The surface covered by this nanobody lay on a PRC-barrel domain-containing protein from Sphingomonas. It took in parts of the strands, patches of helix and the loops between them, with nonpolar side chains interspersed among charged ones. All structures and binding outcomes described here came from computed models of the complex, and none was measured.

Target sequence: MSDTPETNSLLVTARVDGLKVRSRDGDSLGQVQAFMVEKGSGRTLYAVLSLGGFLGMGKSYYPLPFELIAYDATGDDYVVTIDRRVLEGGPSWASNAPEFTQAYADRVSNYYGLSAARVDRVPLA

Starting nanobody: EVQLVESGGGLVQPGGSLRLSCAASGFTLRFYSMSWVRQAPGKGLEWIGRIFIGGNTQYNPSLKSLVTISRDNSKNTLYLQMNSLRAEDTATYYCAREHIVLVPPGGPAIIEMDYWGQGTTVTVSS

Backbone model:
Amino acid sequence: MSDTPETNSLLVTARVDGLKVRSRDGDSLGQVQAFMVEKGSGRTLYAVLSLGGFLGMGKSYYPLPFELIAYDATGDDYVVTIDRRVLEGGPSWASNAPEFTQAYADRVSNYYGLSAARVDRVPLA
Amino acid sequence: EVQLVESGGGLVQPGGSLRLSCAASGFTLRFYSMSWVRQAPGKGLEWIGRIFIGGNTQYNPSLKSLVTISRDNSKNTLYLQMNSLRAEDTATYYCAREHIVLVPPGGPAIIEMDYWGQGTTVTVSS
Repeated sequence: MSDTPETNSLLVTARVDGLKVRSRDGDSLGQVQAFMVEKGSGRTLYAVLSLGGFLGMGKSYYPLPFELIAYDATGDDYVVTIDRRVLEGGPSWASNAPEFTQAYADRVSNYYGLSAARVDRVPLA
Repeated sequence: EVQLVESGGGLVQPGGSLRLSCAASGFTLRFYSMSWVRQAPGKGLEWIGRIFIGGNTQYNPSLKSLVTISRDNSKNTLYLQMNSLRAEDTATYYCAREHIVLVPPGGPAIIEMDYWGQGTTVTVSS
């Protein structure tokens, strides 16, 4: 049995005015549209990135684990550790945001390889 | 060219503390997640923990109370603080740079360590 509420009942979505996002290589990766914050701790768990469309139409929204994004004061923007191909292959929506159940949150984190640390991939000597 | 150079290892008595350094060159440390890994003599690799680009850390649960990972972005240097050292902490300690890669088409992304240092040896002995 679980006494823990589902993830979406413990999160609040805080919308922001389109904060710029780039890759480490300087390529634009759209904008942060919102942060998802855990109510009890105040900790940010996800950033919701928007990419899209022609003339702003047809935007897609991508939840990104907060471990993969950081504010860069030098550029006054956010930097992500992933490129566009990785982001675009991940869970996303166009019109209706999914319910952020624990199962959905797990799917997002698992897509980005954040489930468990492994050391079986060492460089050849 | 990417290089990682660990330092700060040596002989330390049981119960002691030690801070290891990992000097990074050829890339900007603050834009990468980084890991520490160790290998005791005759044993396999054991992951210690990582620091994400935003500064949050994650640790191997068996080592969580003994280690702290930090970095100084102005010095492009990663650190591993170890406390209450025991003989079983004798090992070669490595830092490694992480990146996220796609597995073959249709698979999820995974975290991979693409560059490693040569390691620094810590010996815990009386």

Residues were numbered sequentially along each chain, without an antibody numbering scheme. In the starting model, the binder's CDR1 lay against target R24, D72 and V79, and CDR2 covered the stretch from E67 to A70, along with T81 and L114. CDR3 reached target I82, V86 and Y111, while framework residues met the target's C-terminal tail. This nanobody was the first working design, and each step was compared with the working design of the moment.

The first step was I53P in CDR2. The isoleucine rested against target L68, I69, A70, V80 and T81. The mutation was strongly disfavored by the calculation, which could not place the binder reliably. Proline has a shorter reach and restricts the backbone, and the loop, with the neighbors it then had, may have been unable to absorb the change.

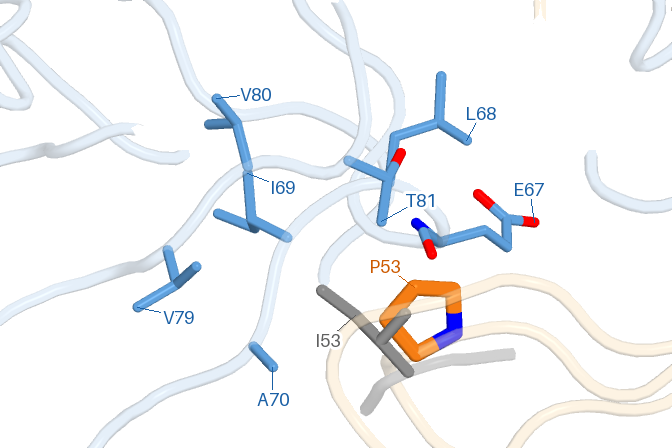
I53P beside target E67 to A70 and V79 to T81, with the old side chain in gray, the new one in orange and target residues in blue. In every panel, a dashed line is a polar contact in that particular model; the text counts only contacts that most of the models share.

Step two, F52R, replaced a CDR2 phenylalanine that lay against target E67 and L114. Predicted binding was greatly reduced, and no trustworthy complex emerged. An arginine might in principle have paired with E67, but it was probably a poor substitute for a flat nonpolar ring beside L114.

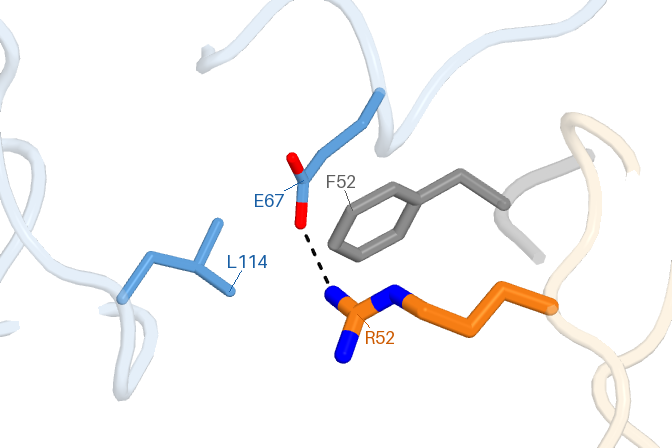
F52R with target E67 and L114.

Step three combined F52M, at the same site, with A109L in CDR3, where the alanine made a backbone-to-backbone hydrogen bond with target Y111. The pair underperformed badly in silico and left the binding mode uncertain. Methionine may have been too flexible to stand in for the ring, or leucine too bulky beside the target's helix, but the two effects could not be separated.

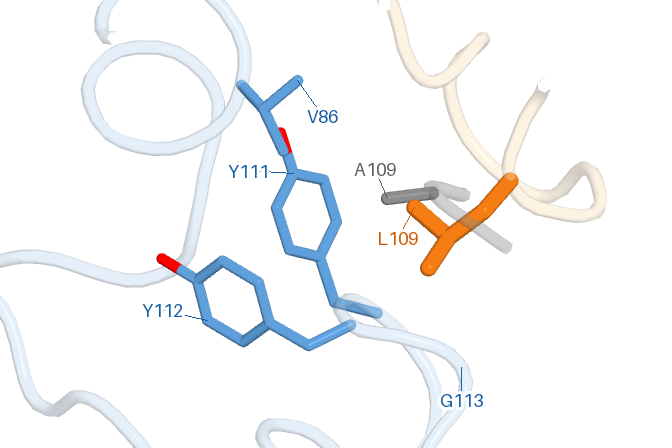
A109L near target V86, Y111, Y112 and G113.

In step four, I110V shortened a CDR3 side chain that touched target R121. Predicted binding was essentially unchanged, and the mutation was not kept. The valine had no consistent partner, while binder L45 now leaned on R121 and binder R30 formed a salt bridge with target D72. The isoleucine's contact thus seemed dispensable, or at least easily offset.

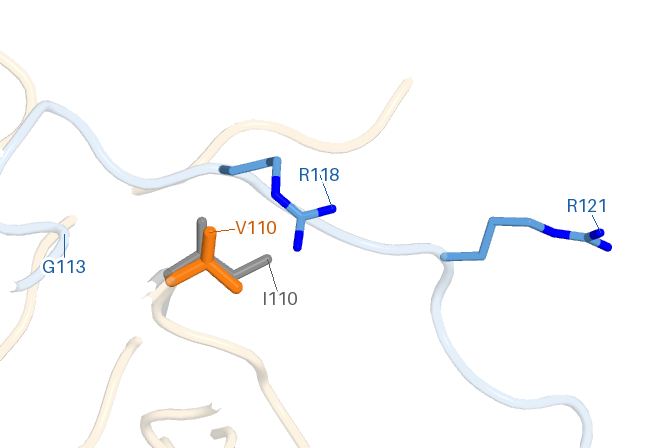
I110V with target G113, R118 and R121.

Step five paired R50S in CDR2 with L102F in CDR3. The arginine only grazed target A117, and the leucine sat on V86 in a target helix. The calculation disfavored this variant heavily and gave it no dependable pose. Either removing the long charged side chain or adding the rigid ring could have been responsible.

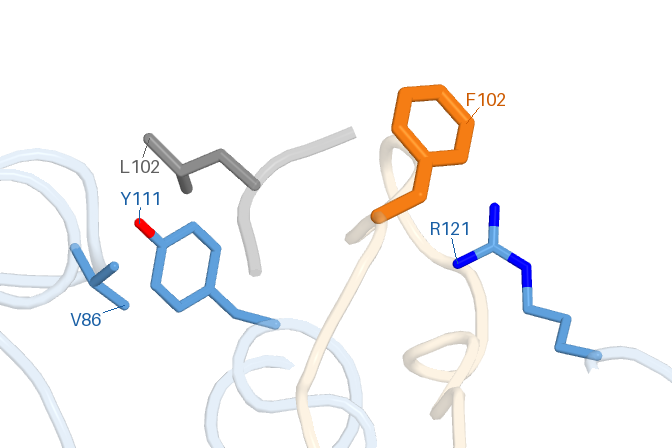
L102F, laid onto the earlier design's pose, near target V86, Y111 and R121.

Step six moved to CDR1 with F31I and Y32F. Both original rings lay against target R24, and F31 also touched D72 and V79. Predicted binding was reduced, and the model was too uncertain for new contacts to be read. Aromatic rings pack well against arginine, so losing the ring at 31 was a plausible cost, as was losing the hydroxyl at 32.

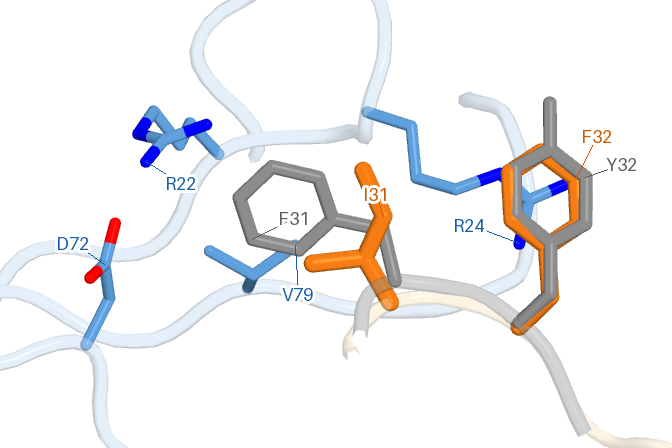
F31I and Y32F with target R22, R24, D72 and V79.

Step seven brought F52N together with M113D. Binder F52 was the ring against target E67 and L114, while M113 in CDR3 merely brushed target R118, V119 and R121. The variant fell far short of the working design in silico, with no credible placement on the target. Both mutations traded a nonpolar side chain for a short polar one, and the nearby target arginines apparently offered the aspartate too little to compensate.

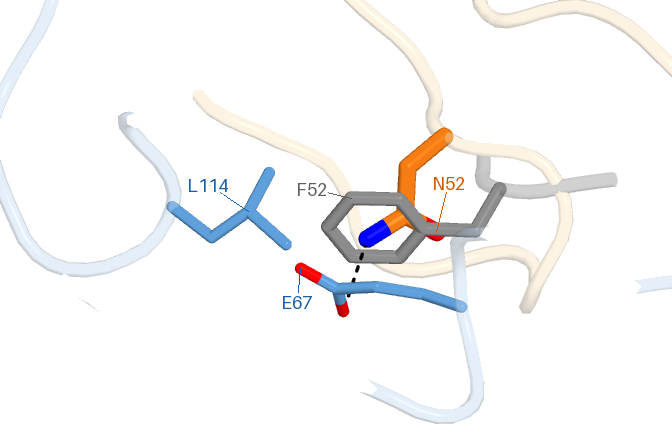
F52N with target E67 and L114.

In step eight, F52Y added a hydroxyl to that ring, and I100W enlarged a CDR3 residue that nestled against target L68 and I82. Predicted binding dropped sharply, and again the complex was poorly defined. Tryptophan may have overfilled the space, although the tyrosine could not be cleared of blame. The starting nanobody remained the working design.

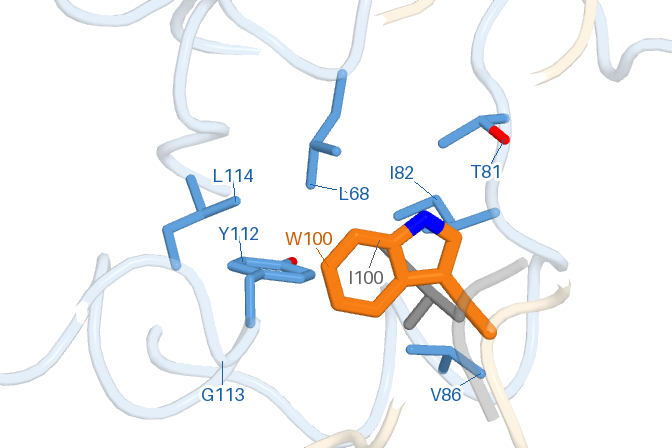
I100W among target L68, I82, V86, Y112 and L114.

Step nine was G54N, at a CDR2 glycine in only glancing contact with target I69 and A70. The calculation favored it, and it entered the working design. The asparagine packed against target F66 and E67 and made a hydrogen bond to the F66 backbone. A small polar side chain probably suited this loop because it could engage exposed main chain where glycine had offered almost nothing.

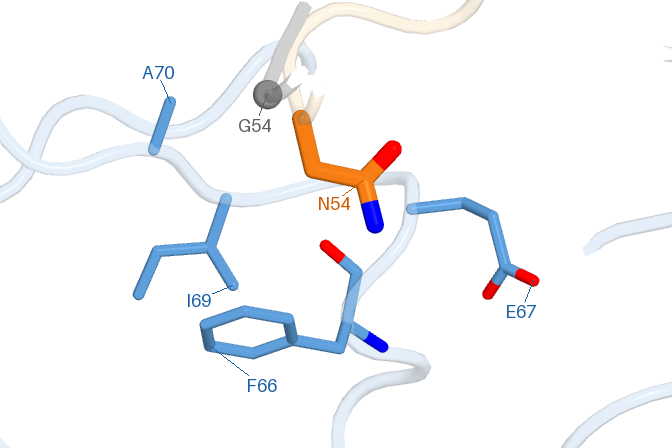
G54N with target F66, E67, I69 and A70.

Step ten introduced I53P and A109P together. The isoleucine then touched target L68, I69, A70 and T81, and the alanine still had its backbone hydrogen bond with Y111. Predicted binding was improved, and both prolines were carried forward.

P53 kept a smaller footprint on target L68 and T81, and its neighbor N54 gained a backbone-to-backbone hydrogen bond with E67. P109 exchanged the alanine's hydrogen bond for packing against V86 and Y111. Elsewhere in the binder, F31 reached target A70, I100 left L68 for V86, and P108 lost touch with Y111. Since I53P alone had fared so poorly in step one, its effect evidently depended on context. With asparagine next door, proline may have set the loop in a useful shape, but the gain could also have come from P109.

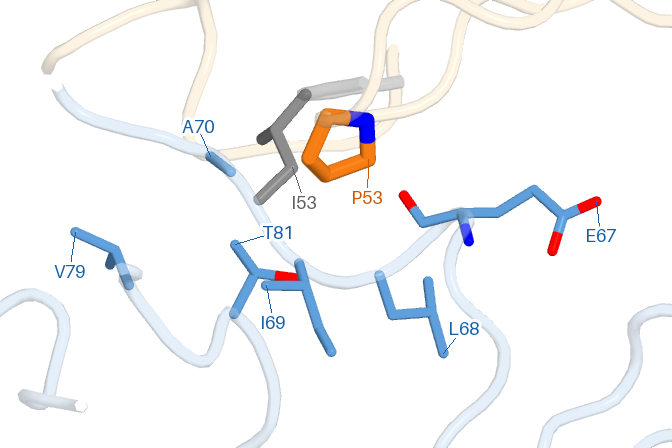
I53P with target E67 to A70, V79 and T81.

Step eleven, N54K, replaced the asparagine that lay against target F66 and E67 and bonded to the E67 backbone. It underperformed by a wide margin in silico. The binder adopted a different pose, in which the lysine still touched E67 but made its hydrogen bond to the backbone of I69. The compact fit of asparagine seemed to matter more than placing a positive charge near the glutamate.

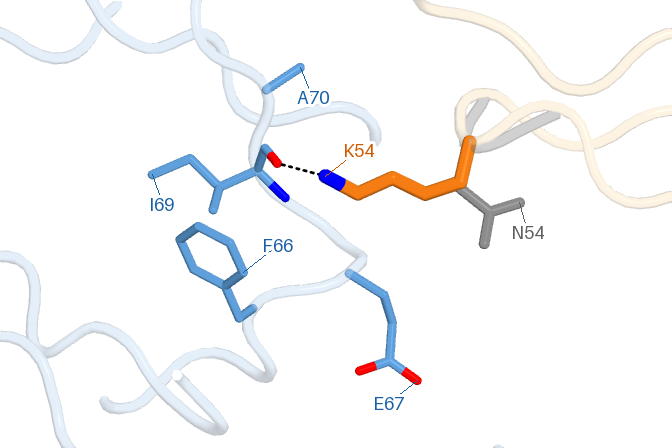
N54K, with the old binder laid onto the new pose, near target F66, E67, I69 and A70.

In step twelve, Y32F was made alone, removing the hydroxyl from a ring that rested on target R24. The mutation was disfavored by the calculation. The phenylalanine still lay on R24, while binder N56 gained contact with E67 and binder I100 lost contact with I82. The local packing did not explain the result, though the hydroxyl may have suited the polar surroundings of the arginine.

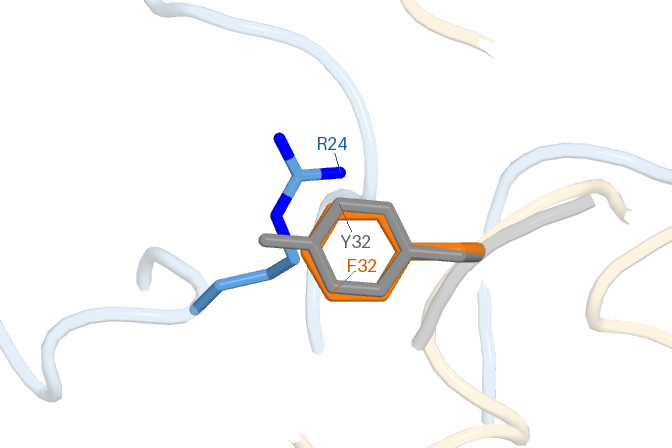
Y32F beside target R24.

Step thirteen combined N56S in CDR2 with I100L in CDR3. The asparagine skimmed target R43 and E67, and the isoleucine packed against I82 and V86. This variant outperformed the working design in silico and replaced it. S56 stayed at the fringe of E67, L100 lay against V86 and Y112, and binder R50 gained a hydrogen bond to the backbone of target G113. Leucine branches farther from the main chain than isoleucine, which may have helped it span the two helical patches, although the serine could have contributed too.

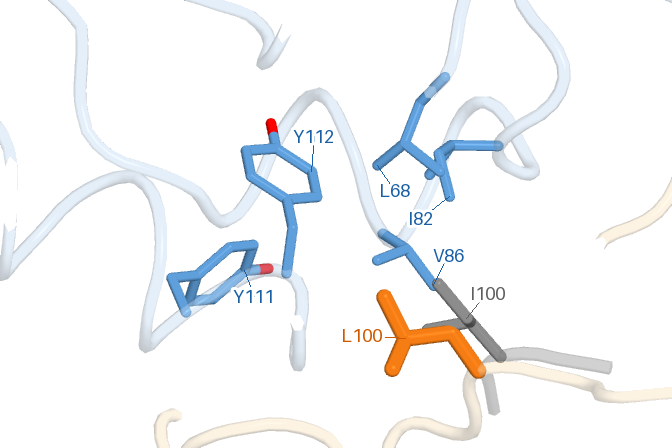
I100L among target L68, I82, V86, Y111 and Y112.

Step fourteen took L102F by itself, at a leucine that by then touched target R85 and V86. Predicted binding was reduced, so the leucine stayed. The phenylalanine met the same residues, and binder W47 added a contact with target V119. No lost contact accounted for the decline, but a rigid ring may have matched this helical surface less closely.

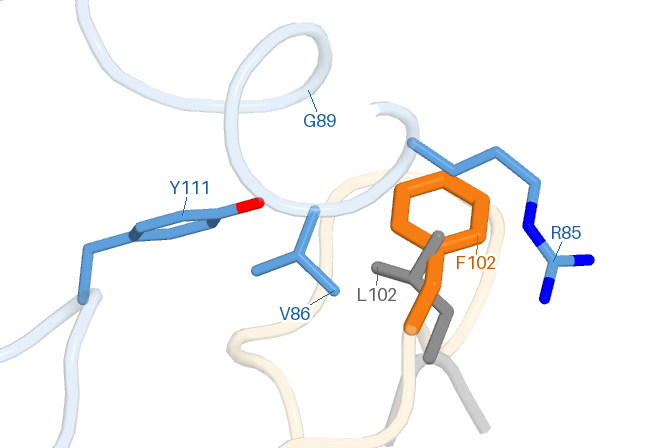
L102F with target R85, V86, G89 and Y111.

Step fifteen joined P53V with M113L. The proline sat on target L68 and T81, whereas the methionine had no persistent partner. The pair underperformed in silico. V53 spread across L68, I69, A70 and T81 and made a backbone hydrogen bond with E67, while N54 lost its own. Binder L113 and W47 both picked up target V119. Broader contact was therefore no guarantee of a better prediction. The loop geometry around P53 and N54 may have been worth more, though a cost from M113L could not be excluded.

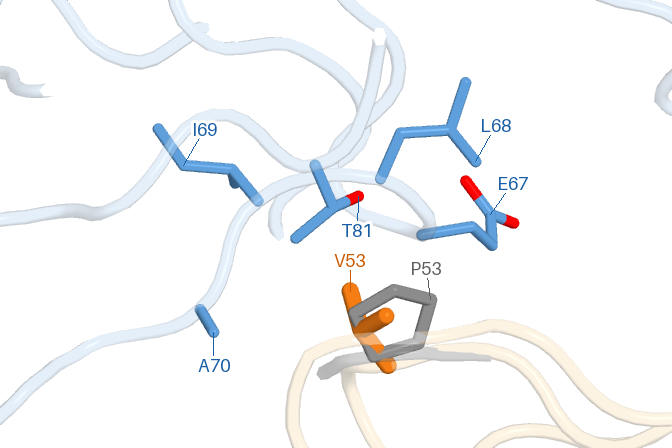
P53V with target E67 to A70 and T81.

Step sixteen was R30K in CDR1, where the arginine formed a salt bridge with target D72 and a hydrogen bond to the backbone of Y71. The calculation showed no real preference, and the arginine was retained. Lysine reproduced both interactions, which suggested that a long, positively charged side chain of either kind suited this strand.

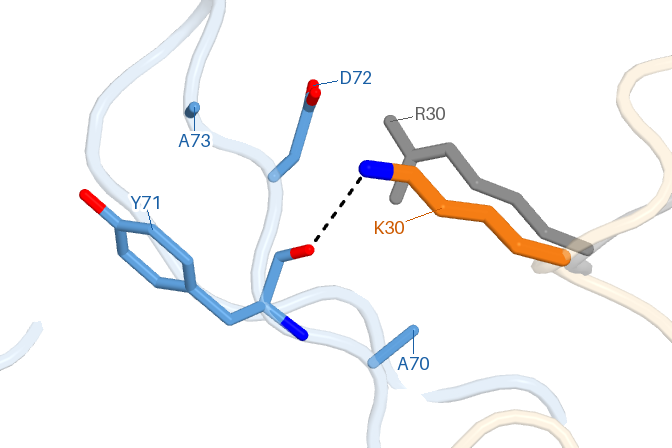
R30K with target A70, Y71, D72 and A73.

Step seventeen paired P53T with L102Y, changing the proline on target L68 and T81 and the leucine on R85 and V86. Predicted binding was severely reduced, and the binder could not be positioned with any certainty. The result echoed the earlier valine at 53 and phenylalanine at 102, so a looser CDR2 and an ill-fitting ring may both have played a part.

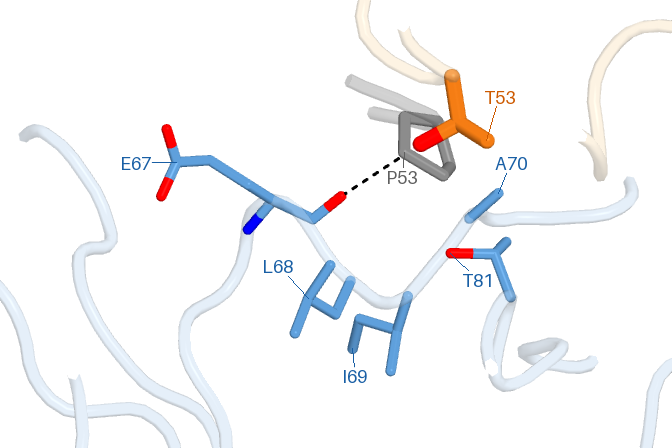
P53T with target E67 to A70 and T81.

The best design overall was the one from step thirteen, carrying I53P, G54N, N56S, I100L and A109P. It far outperformed the starting nanobody in silico, and its interface was predicted with confidence.

Final nanobody: EVQLVESGGGLVQPGGSLRLSCAASGFTLRFYSMSWVRQAPGKGLEWIGRIFPNGSTQYNPSLKSLVTISRDNSKNTLYLQMNSLRAEDTATYYCAREHLVLVPPGGPPIIEMDYWGQGTTVTVSS

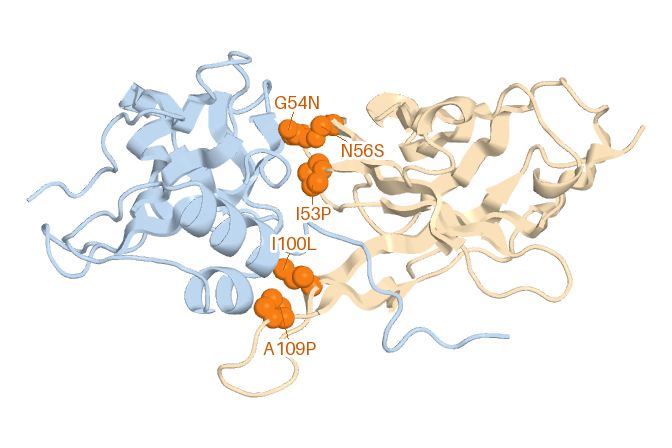
The final complex, with the target in pale blue, the binder in pale orange and the side chains that differ from the start as orange spheres.

Taken together, the predictions favored a binder whose CDR2 fitted closely against the target loop from F66 to L68. That meant phenylalanine at 52 against target E67 and L114, a compact asparagine at 54 engaging the target backbone, and proline at 53, which was favored only alongside N54 and P109. In CDR3 they favored medium-sized nonpolar residues, with L100, L102 and P109 gathered around target V86 and reaching R85, Y111 and Y112. In CDR1 they favored F31 and Y32 against target R24, and accepted either arginine or lysine at 30 opposite D72. Binder R50 and Q58 added hydrogen bonds to the backbone of target G113 and L114, and framework L45 and W47 rested on the tail.

The calculations disfavored lysine at 54, removal of the hydroxyl at 32, and every variant that replaced F52 or put an aromatic ring at 100 or 102, although several of those mutations were seen only in pairs. On this surface, they generally rewarded matching shape and backbone hydrogen bonds over extra bulk or a newly introduced opposite charge.